# Edits to a minibinder against a DUF3558 domain-containing protein

The starting design was a helical minibinder of 71 residues, set against a DUF3558 domain-containing protein from Micrococcales mainly through its third and fourth helices. All structures and binding outcomes here were computed, with no measurements behind them.

Target sequence: MLAPTAMGCSAETQGNIAKIFSIAHPRPPQAKWADNIYTCTYHVPTGILRISVKQSSTDAAALSYFSSAQQHAAGARPVTGLANLGLPAYETADGQASFVKDNMTLLVDATHLAAPAAGAPSKSSIAFEIATAVLACWNS

Starting design: EEKEVAKVVESLLNPENVDEELFDKFFEKYGFRAFRILIEYLSKQKISKEVQKKIFQLFFKFFKRYLKSRQ

Predicted complex (target, then binder):
């Protein structure tokens, strides 16, 4: 299995993203490791989607990284249901979803996707769905 | 939405009698939204975090199985 930092680029995650965006012939994401952040960049039909995992030295450092990001994210609101499961989390209306697991902080950045058509899922909803799909790969 | 997820949670509380068809129908209807529906419902319930974690773990197991079955 891939290291937890790379779960955003896993074959399982690629398949789930293809399902979420209804992509018949998905291409693999571009992967980059820098500054203890593993970033997976997907070129989906509506724009660029990024999934990143910051690996911190300790669980406390990961929580600090998360808390700073949440404080600086405009309109961030906590996802209390994930926090109750031991996964501190926030989301933003413009398309960010983030959670902390162990010494790692995951961010799904859908903010650069095109605005959805009326009746289509919001960027916030898409980001959350992707974050939970990665979490599913991670916990098993 | 709320009635449907309540049935799912009730089934998960009785893991020896889990109704797999109930989960398949729930996931078919809601797809990737199923997880948010669950965690929002659980956050409103007066149940311990320990029980919430157990429900989440079982739900997650069925969710993963459903995702794999769709290739």
């Amino acid at each position: 299995m891939l290291a937890p930092t790379a779960m955003g680029c896993s074959a399982e995650t690629q398949g789930n993203i293809a399902k979420i965006f209804s992509i018949a012939h998905p291409r693999p994401p571009q992967a980059k490791w820098a500054d203890n952040i593993y970033t997976c960049t997907y070129h989906v039909p509506t724009g660029i989607l990024r999934i990143s995992v910051k690996q911190s030295s300790t669980d406390a450092a990961a929580l600090s990284y998360f808390s700073s990001a949440q404080q600086h994210a405009a309109g961030a609101r906590p996802v209390t249901g994930l926090a109750n499961l031991g996964l501190p989390a926030y989301e933003t209306a413009d398309g960010q979803a983030s959670f902390v697991k162990d010494n790692m902080t995951l961010l799904v950045d859908a903010t650069h996707l095109a605005a959805p058509a009326a009746g289509a899922p919001s960027k916030s909803s898409i980001a959350f769905e992707i974050a939970t799909a990665v979490l599913a790969c991670w916990n098993s | 939405e709320e009635k449907e997820v309540a049935k799912v949670v009730e089934s998960l509380l009785n893991p020896e009698n889990v109704d797999e068809e109930l989960f398949d129908k729930f996931f078919e209807k809601y797809g990737f939204r199923a997880f948010r529906i669950l965690i929002e419902y659980l956050s409103k319930q007066k149940i311990s975090k320990e029980v919430q974690k157990k429900i989440f773990q079982l739900f997650f197991k069925f969710f993963k199985r459903y995702l794999k079955s769709r290739q």

In the binder's helix 3, Phe35 rested on target Thr132 and Ile39 on target Gly81, Leu82 and Phe128, while Arg36 formed a salt bridge with target Glu91 and lay against target Phe128. Phe32, in the preceding loop, met target Asn16, Lys19, Ile20 and Glu129. Along helix 4, Lys49 touched target Asn84, Lys53 and Phe56 shared target Leu85, Phe56 and Phe60 shared target Leu135, and Leu67 made a backbone hydrogen bond to target Lys19.

Each mutant was compared with the working design, the best design up to that point. Residues belong to the binder unless assigned to the target.

## 1. Q71N

Q71N was predicted to be binding-neutral. The C-terminal Gln71 only grazed target Lys19, and asparagine, with the same amide on a shorter side chain, did likewise. The edit was not kept.

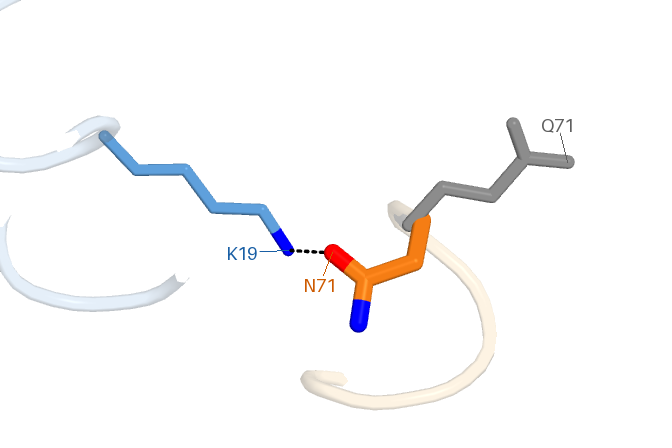
Q71N beside target Lys19, with the old side chain gray, the new one orange and the target blue, as in all close-ups. Dashes in these pictures mark polar contacts in a single prediction; a bond that most other predictions lack is treated as absent in the text.

## 2. S43N

The S43N mutant and the working design bound about equally in the prediction. Ser43 in helix 3 brushed target Gly81 and Asn84, whereas Asn43 brushed target Thr80, exchanging one marginal contact for another. Elsewhere, Arg70 approached the similarly charged target Lys19. Serine stayed.

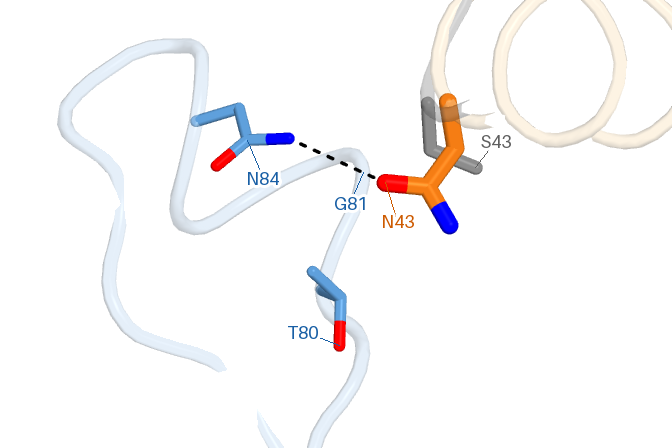
S43N with target Thr80, Gly81 and Asn84.

## 3. R36W

R36W left the working design the better predicted binder and was rejected. Arg36 had paired with target Glu91, whose negative charge tryptophan cannot balance. The mutant could not be placed reliably on the target, so its contacts were unknown.

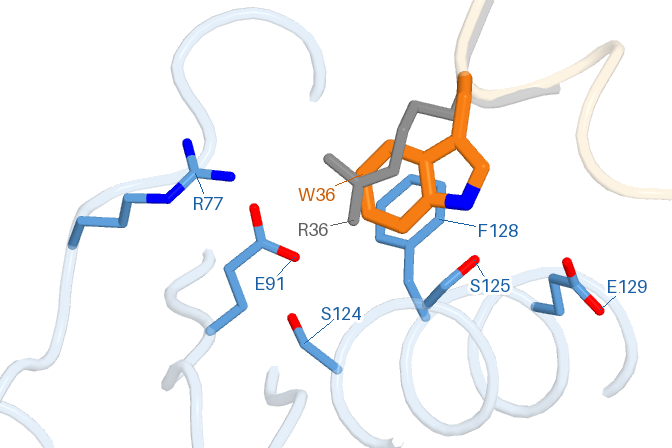
R36W laid onto the earlier design's pose, with target Arg77, Glu91, Ser124, Ser125, Phe128 and Glu129.

## 4. R36L

With R36L, predicted affinity fell far below that of the working design. Again no dependable binding arrangement emerged. Leucine is hydrophobic and uncharged, so loss of the salt bridge to target Glu91 was a plausible cause. Arg36 was retained.

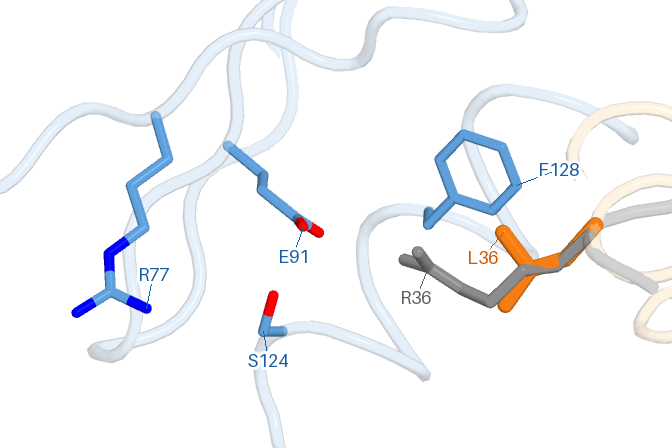
R36L with target Arg77, Glu91, Ser124 and Phe128.

## 5. F60L

F60L, in helix 4, favored predicted binding. Phe60 had covered target Leu135, Ala136 and Asn139, of which Leu60 kept only Ala136. However, Phe63 now packed against target Ala136, Leu67 met target Ala133, and Gln71 hydrogen-bonded to target Asn16. The smaller hydrophobic side chain may have let the end of the helix settle closer. This mutant became the working design.

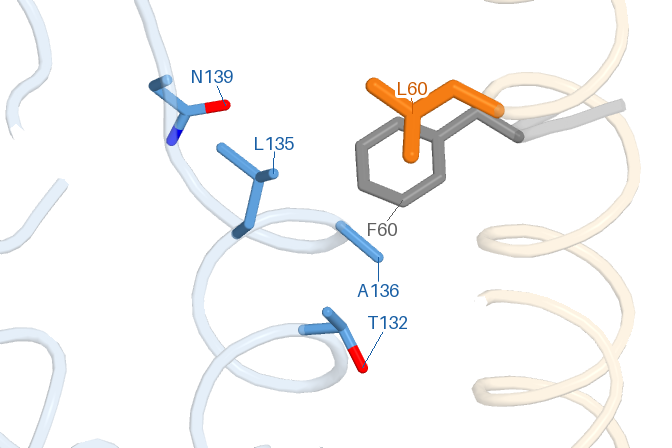
F60L with target Thr132, Leu135, Ala136 and Asn139.

## 6. R33K

R33K was neutral for computed binding and was not adopted. Arginine and lysine at this helix 3 position both carried a positive charge, and both made only glancing contact with target Glu129.

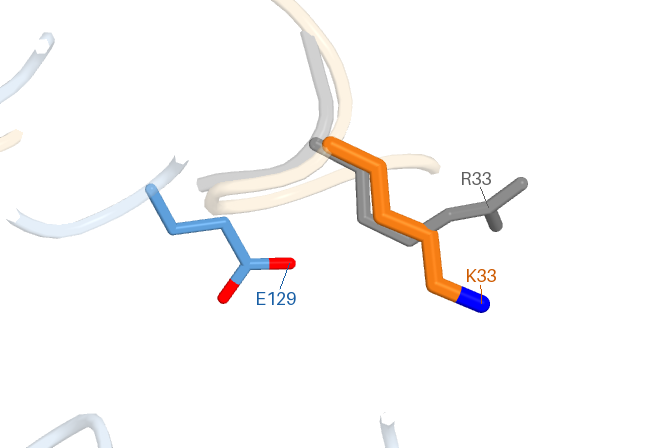
R33K with target Glu129.

## 7. R36E

The R36E mutant was predicted to bind far more weakly than the working design. Glu36 still lay against target Phe128, but the salt bridge was gone, and its negative charge may have repelled target Glu91. Phe32 lost target Lys19, and Phe35 lost target Leu82 and Phe128. New packing of Ile39 on target Leu85 and Phe56 on target Leu135 did not compensate, and the edit was dropped.

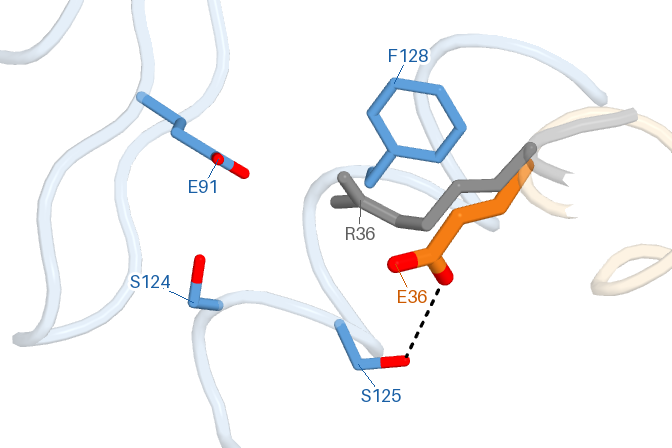
R36E with target Glu91, Ser124, Ser125 and Phe128.

## 8. F56Y

F56Y matched the working design as a predicted binder. Either aromatic ring rested on target Leu85, and the added hydroxyl brought no evident benefit. Lys64 gained contact with target Cys137, while Phe35 lost target Phe128. Phe56 stayed.

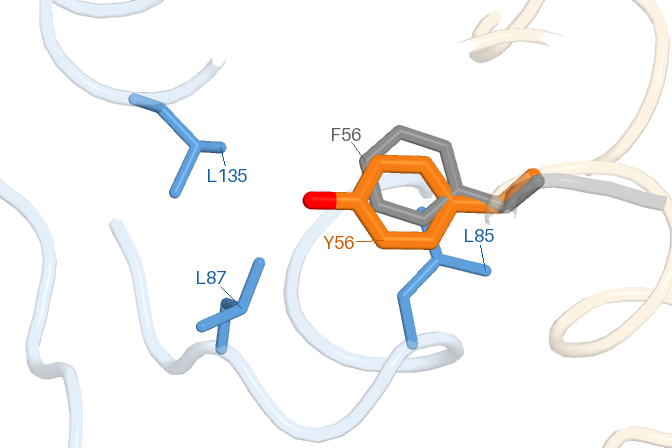
F56Y with target Leu85, Leu87 and Leu135.

## 9. R36V

With R36V, modelled affinity was diminished. Valine preserved the contact with target Phe128 but could not pair with target Glu91, suggesting that packing alone was insufficient. Phe56 gained target Leu135, but Phe32 lost target Lys19 and Phe35 lost target Leu82 and Leu135. The mutant was set aside.

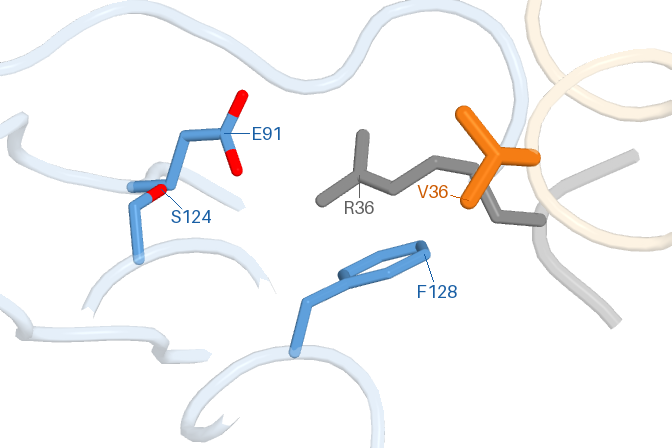
R36V with target Glu91, Ser124 and Phe128.

## 10. I39Y

I39Y, in helix 3, strongly disfavored predicted binding and was rejected. Tyr39 kept isoleucine's contacts with target Gly81 and Phe128 but exchanged target Leu82 for Val79. Phe32 also parted from target Lys19, and Leu67 from target Ala133. The long, polar-tipped ring probably fitted poorly where a compact aliphatic group had sat.

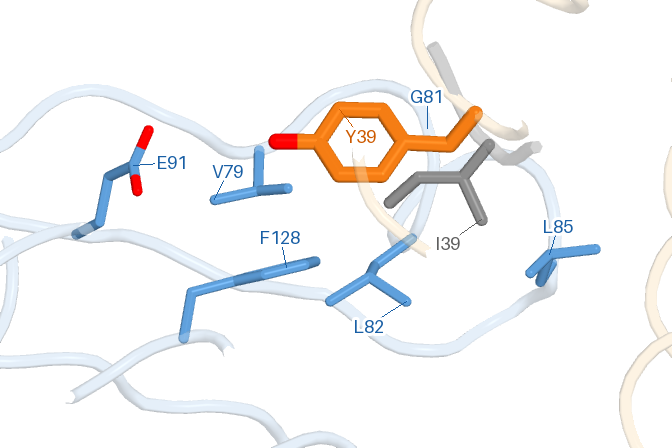
I39Y with target Val79, Gly81, Leu82, Leu85, Glu91 and Phe128.

## 11. S43E

S43E was a gain for predicted binding. Where serine had scarcely reached target Gly81 and Asn84, glutamate packed against target Thr80. No salt bridge appeared, so reach may have mattered more than charge, consistent with the shorter asparagine having only brushed that threonine. Arg70 again approached target Lys19. S43E joined F60L in the working design.

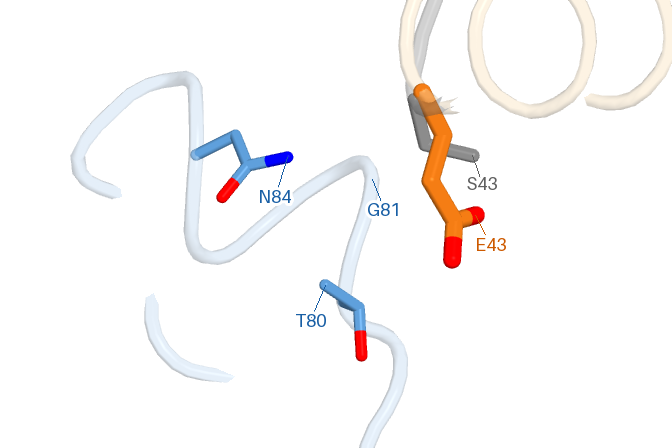
S43E with target Thr80, Gly81 and Asn84.

## 12. R70K

The R70K mutant was expected to bind about as well as the working design. Near the end of helix 4, lysine kept the backbone hydrogen bond to target Lys19 but lost both arginine's packing on that residue and the close approach of positive charges. These changes may have offset each other. Arg70 remained.

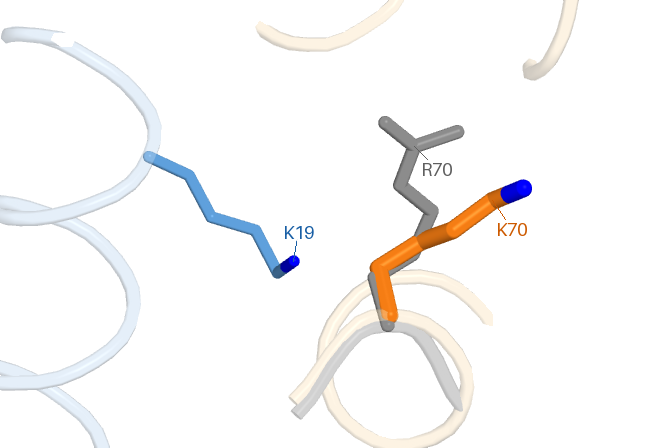
R70K with target Lys19.

## 13. I39Y

I39Y, now made with Glu43 present, left the working design much the better predicted binder. This time Tyr39 contacted target Val79, Gly81 and Leu82 but lost target Phe128, as did Phe35, and Leu67 lost target Ala133. Although Glu43 gained target Gly81 and Phe56 gained target Leu135, tyrosine again seemed too bulky for the site. Ile39 was kept.

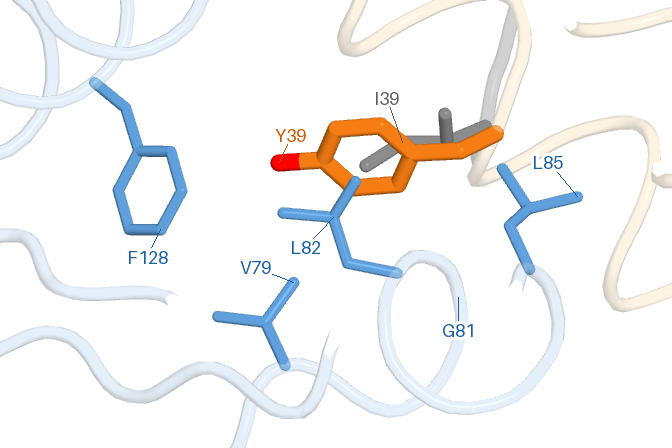
I39Y with target Val79, Gly81, Leu82, Leu85 and Phe128.

## 14. R36F

With R36F, computed affinity dropped sharply. Phe36 lay against target Phe128 without the salt bridge, and Phe35 lost target Leu82, Phe128 and Leu135. Phe56 gained target Leu135 and Lys64 hydrogen-bonded to the backbone of target Trp138, but these apparently could not replace the charge pair and its neighboring packing. Arg36 stayed.

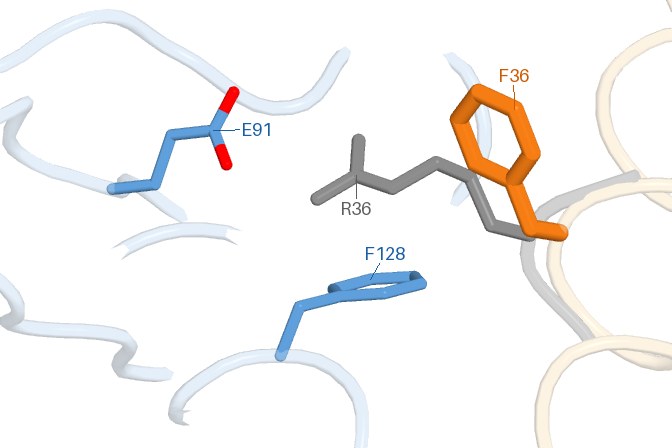
R36F with target Glu91 and Phe128.

## 15. F35P

F35P, early in helix 3, strongly favored predicted binding and entered the working design. Phe35 had spanned target Leu82, Phe128, Thr132 and Leu135, of which proline kept only Thr132. Glu43 gained target Gly81, and Phe56 and Leu60 both gained target Leu135, although Phe56 lost target Leu87.

Removing the ring may have let neighboring side chains close in, and proline is often accommodated in the first turn of a helix, where it restricts the backbone. The contacts alone did not explain so large a gain.

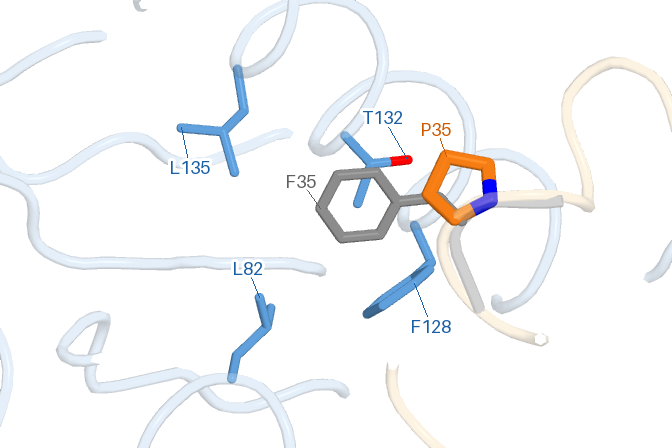
F35P with target Leu82, Phe128, Thr132 and Leu135.

## 16. R70N

R70N was binding-neutral in the prediction and was not kept. Asparagine removed the positive charge near target Lys19, and Gln71 gained a hydrogen bond to the backbone of target Glu12. The backbone hydrogen bond from position 70 to target Lys19 persisted, which may explain why the side chain mattered little.

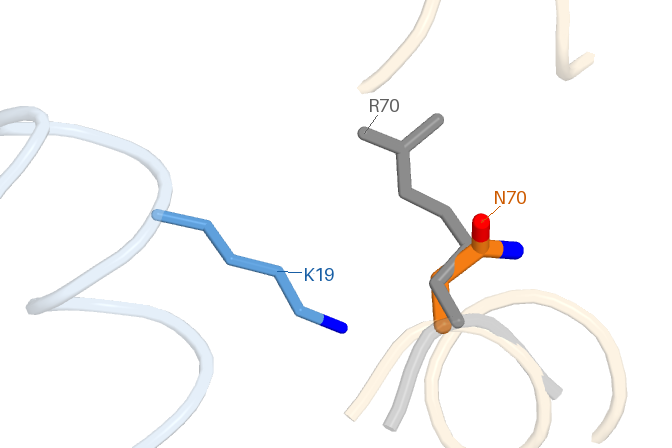
R70N with target Lys19.

## 17. R33K

The R33K mutant, remade with Pro35 and Glu43 present, was predicted to bind much like the working design. As before, neither side chain did more than skim target Glu129. Arg33 remained.

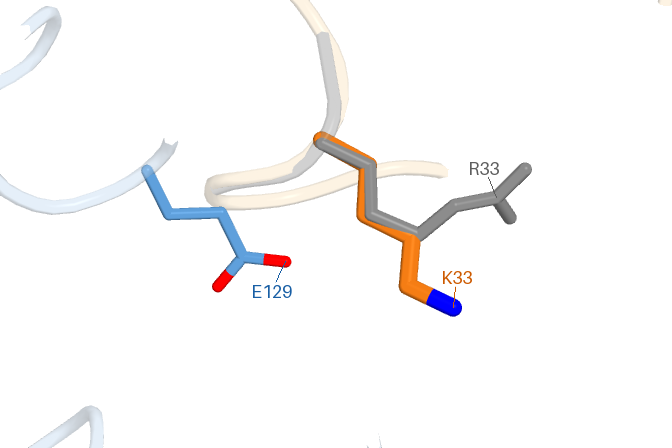
R33K beside target Glu129.

## 18. V51E

V51E equalled the working design in modelled binding and was not adopted. Neither valine nor glutamate at this helix 4 position held a consistent contact with the target, so the new charge had no evident partner there.

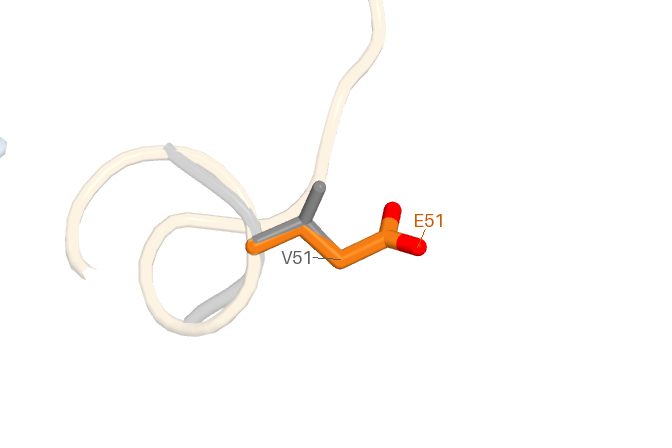
V51E, with no target residue close enough to be drawn.

## 19. K68Y

With K68Y, predicted affinity was retained. Lys68 in helix 4 had only grazed target Glu12, whereas tyrosine hydrogen-bonded to it and packed against both it and target Cys137. The contacts did not reveal why these additions brought no clear benefit. Lys68 stayed.

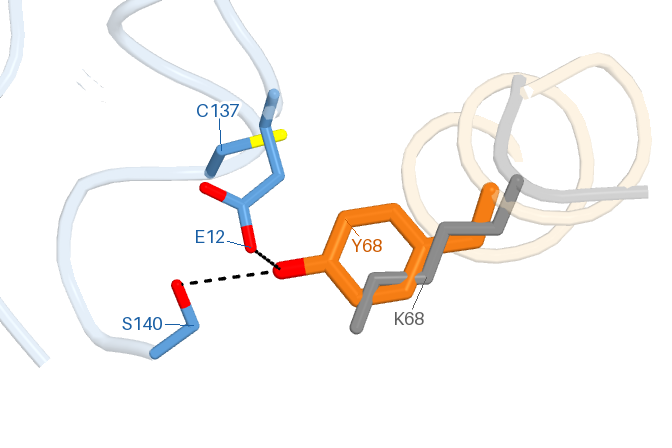
K68Y with target Glu12, Cys137 and Ser140.

## The final design and what the target wanted

The best design was F35P+S43E+F60L. It was predicted to bind far better than the starting design, with a confidently modelled interface.

Final design: EEKEVAKVVESLLNPENVDEELFDKFFEKYGFRAPRILIEYLEKQKISKEVQKKIFQLFLKFFKRYLKSRQ

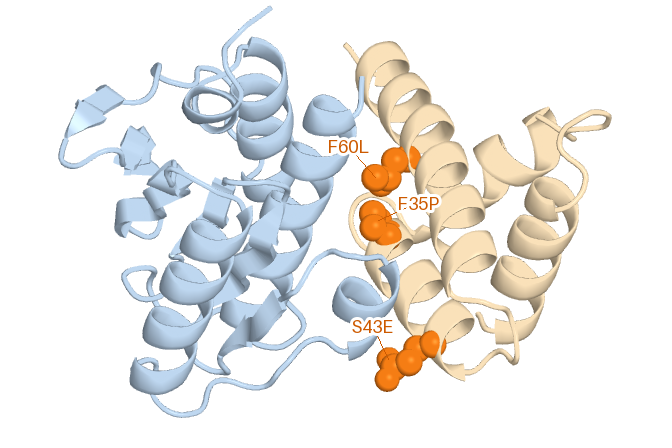
The final complex, with the target pale blue, the binder pale orange and side chains that differ from the start as orange spheres.

The predictions favored arginine at binder position 36, where it could both pair with target Glu91 and lie against target Phe128, and the compact, hydrophobic isoleucine at 39, against target Gly81, Leu82 and Phe128. They preferred smaller nonpolar residues to phenylalanine along the target helix bearing Thr132, Leu135 and Ala136, with proline at 35 and leucine at 60. At 43 they favored glutamate, apparently for its reach to target Thr80.

Either phenylalanine or tyrosine served at 56, over target Leu85. Phe32, Lys49, Lys53, Phe63, Lys64 and Leu67 also lined the final interface, but their preferences went untested. The edits tried at 33, 51, 68, 70 and 71 made little difference, even when they added contacts. The changes to avoid, according to the predictions, were a bulky tyrosine at 39 and the replacement of Arg36 with an aliphatic, aromatic or acidic side chain.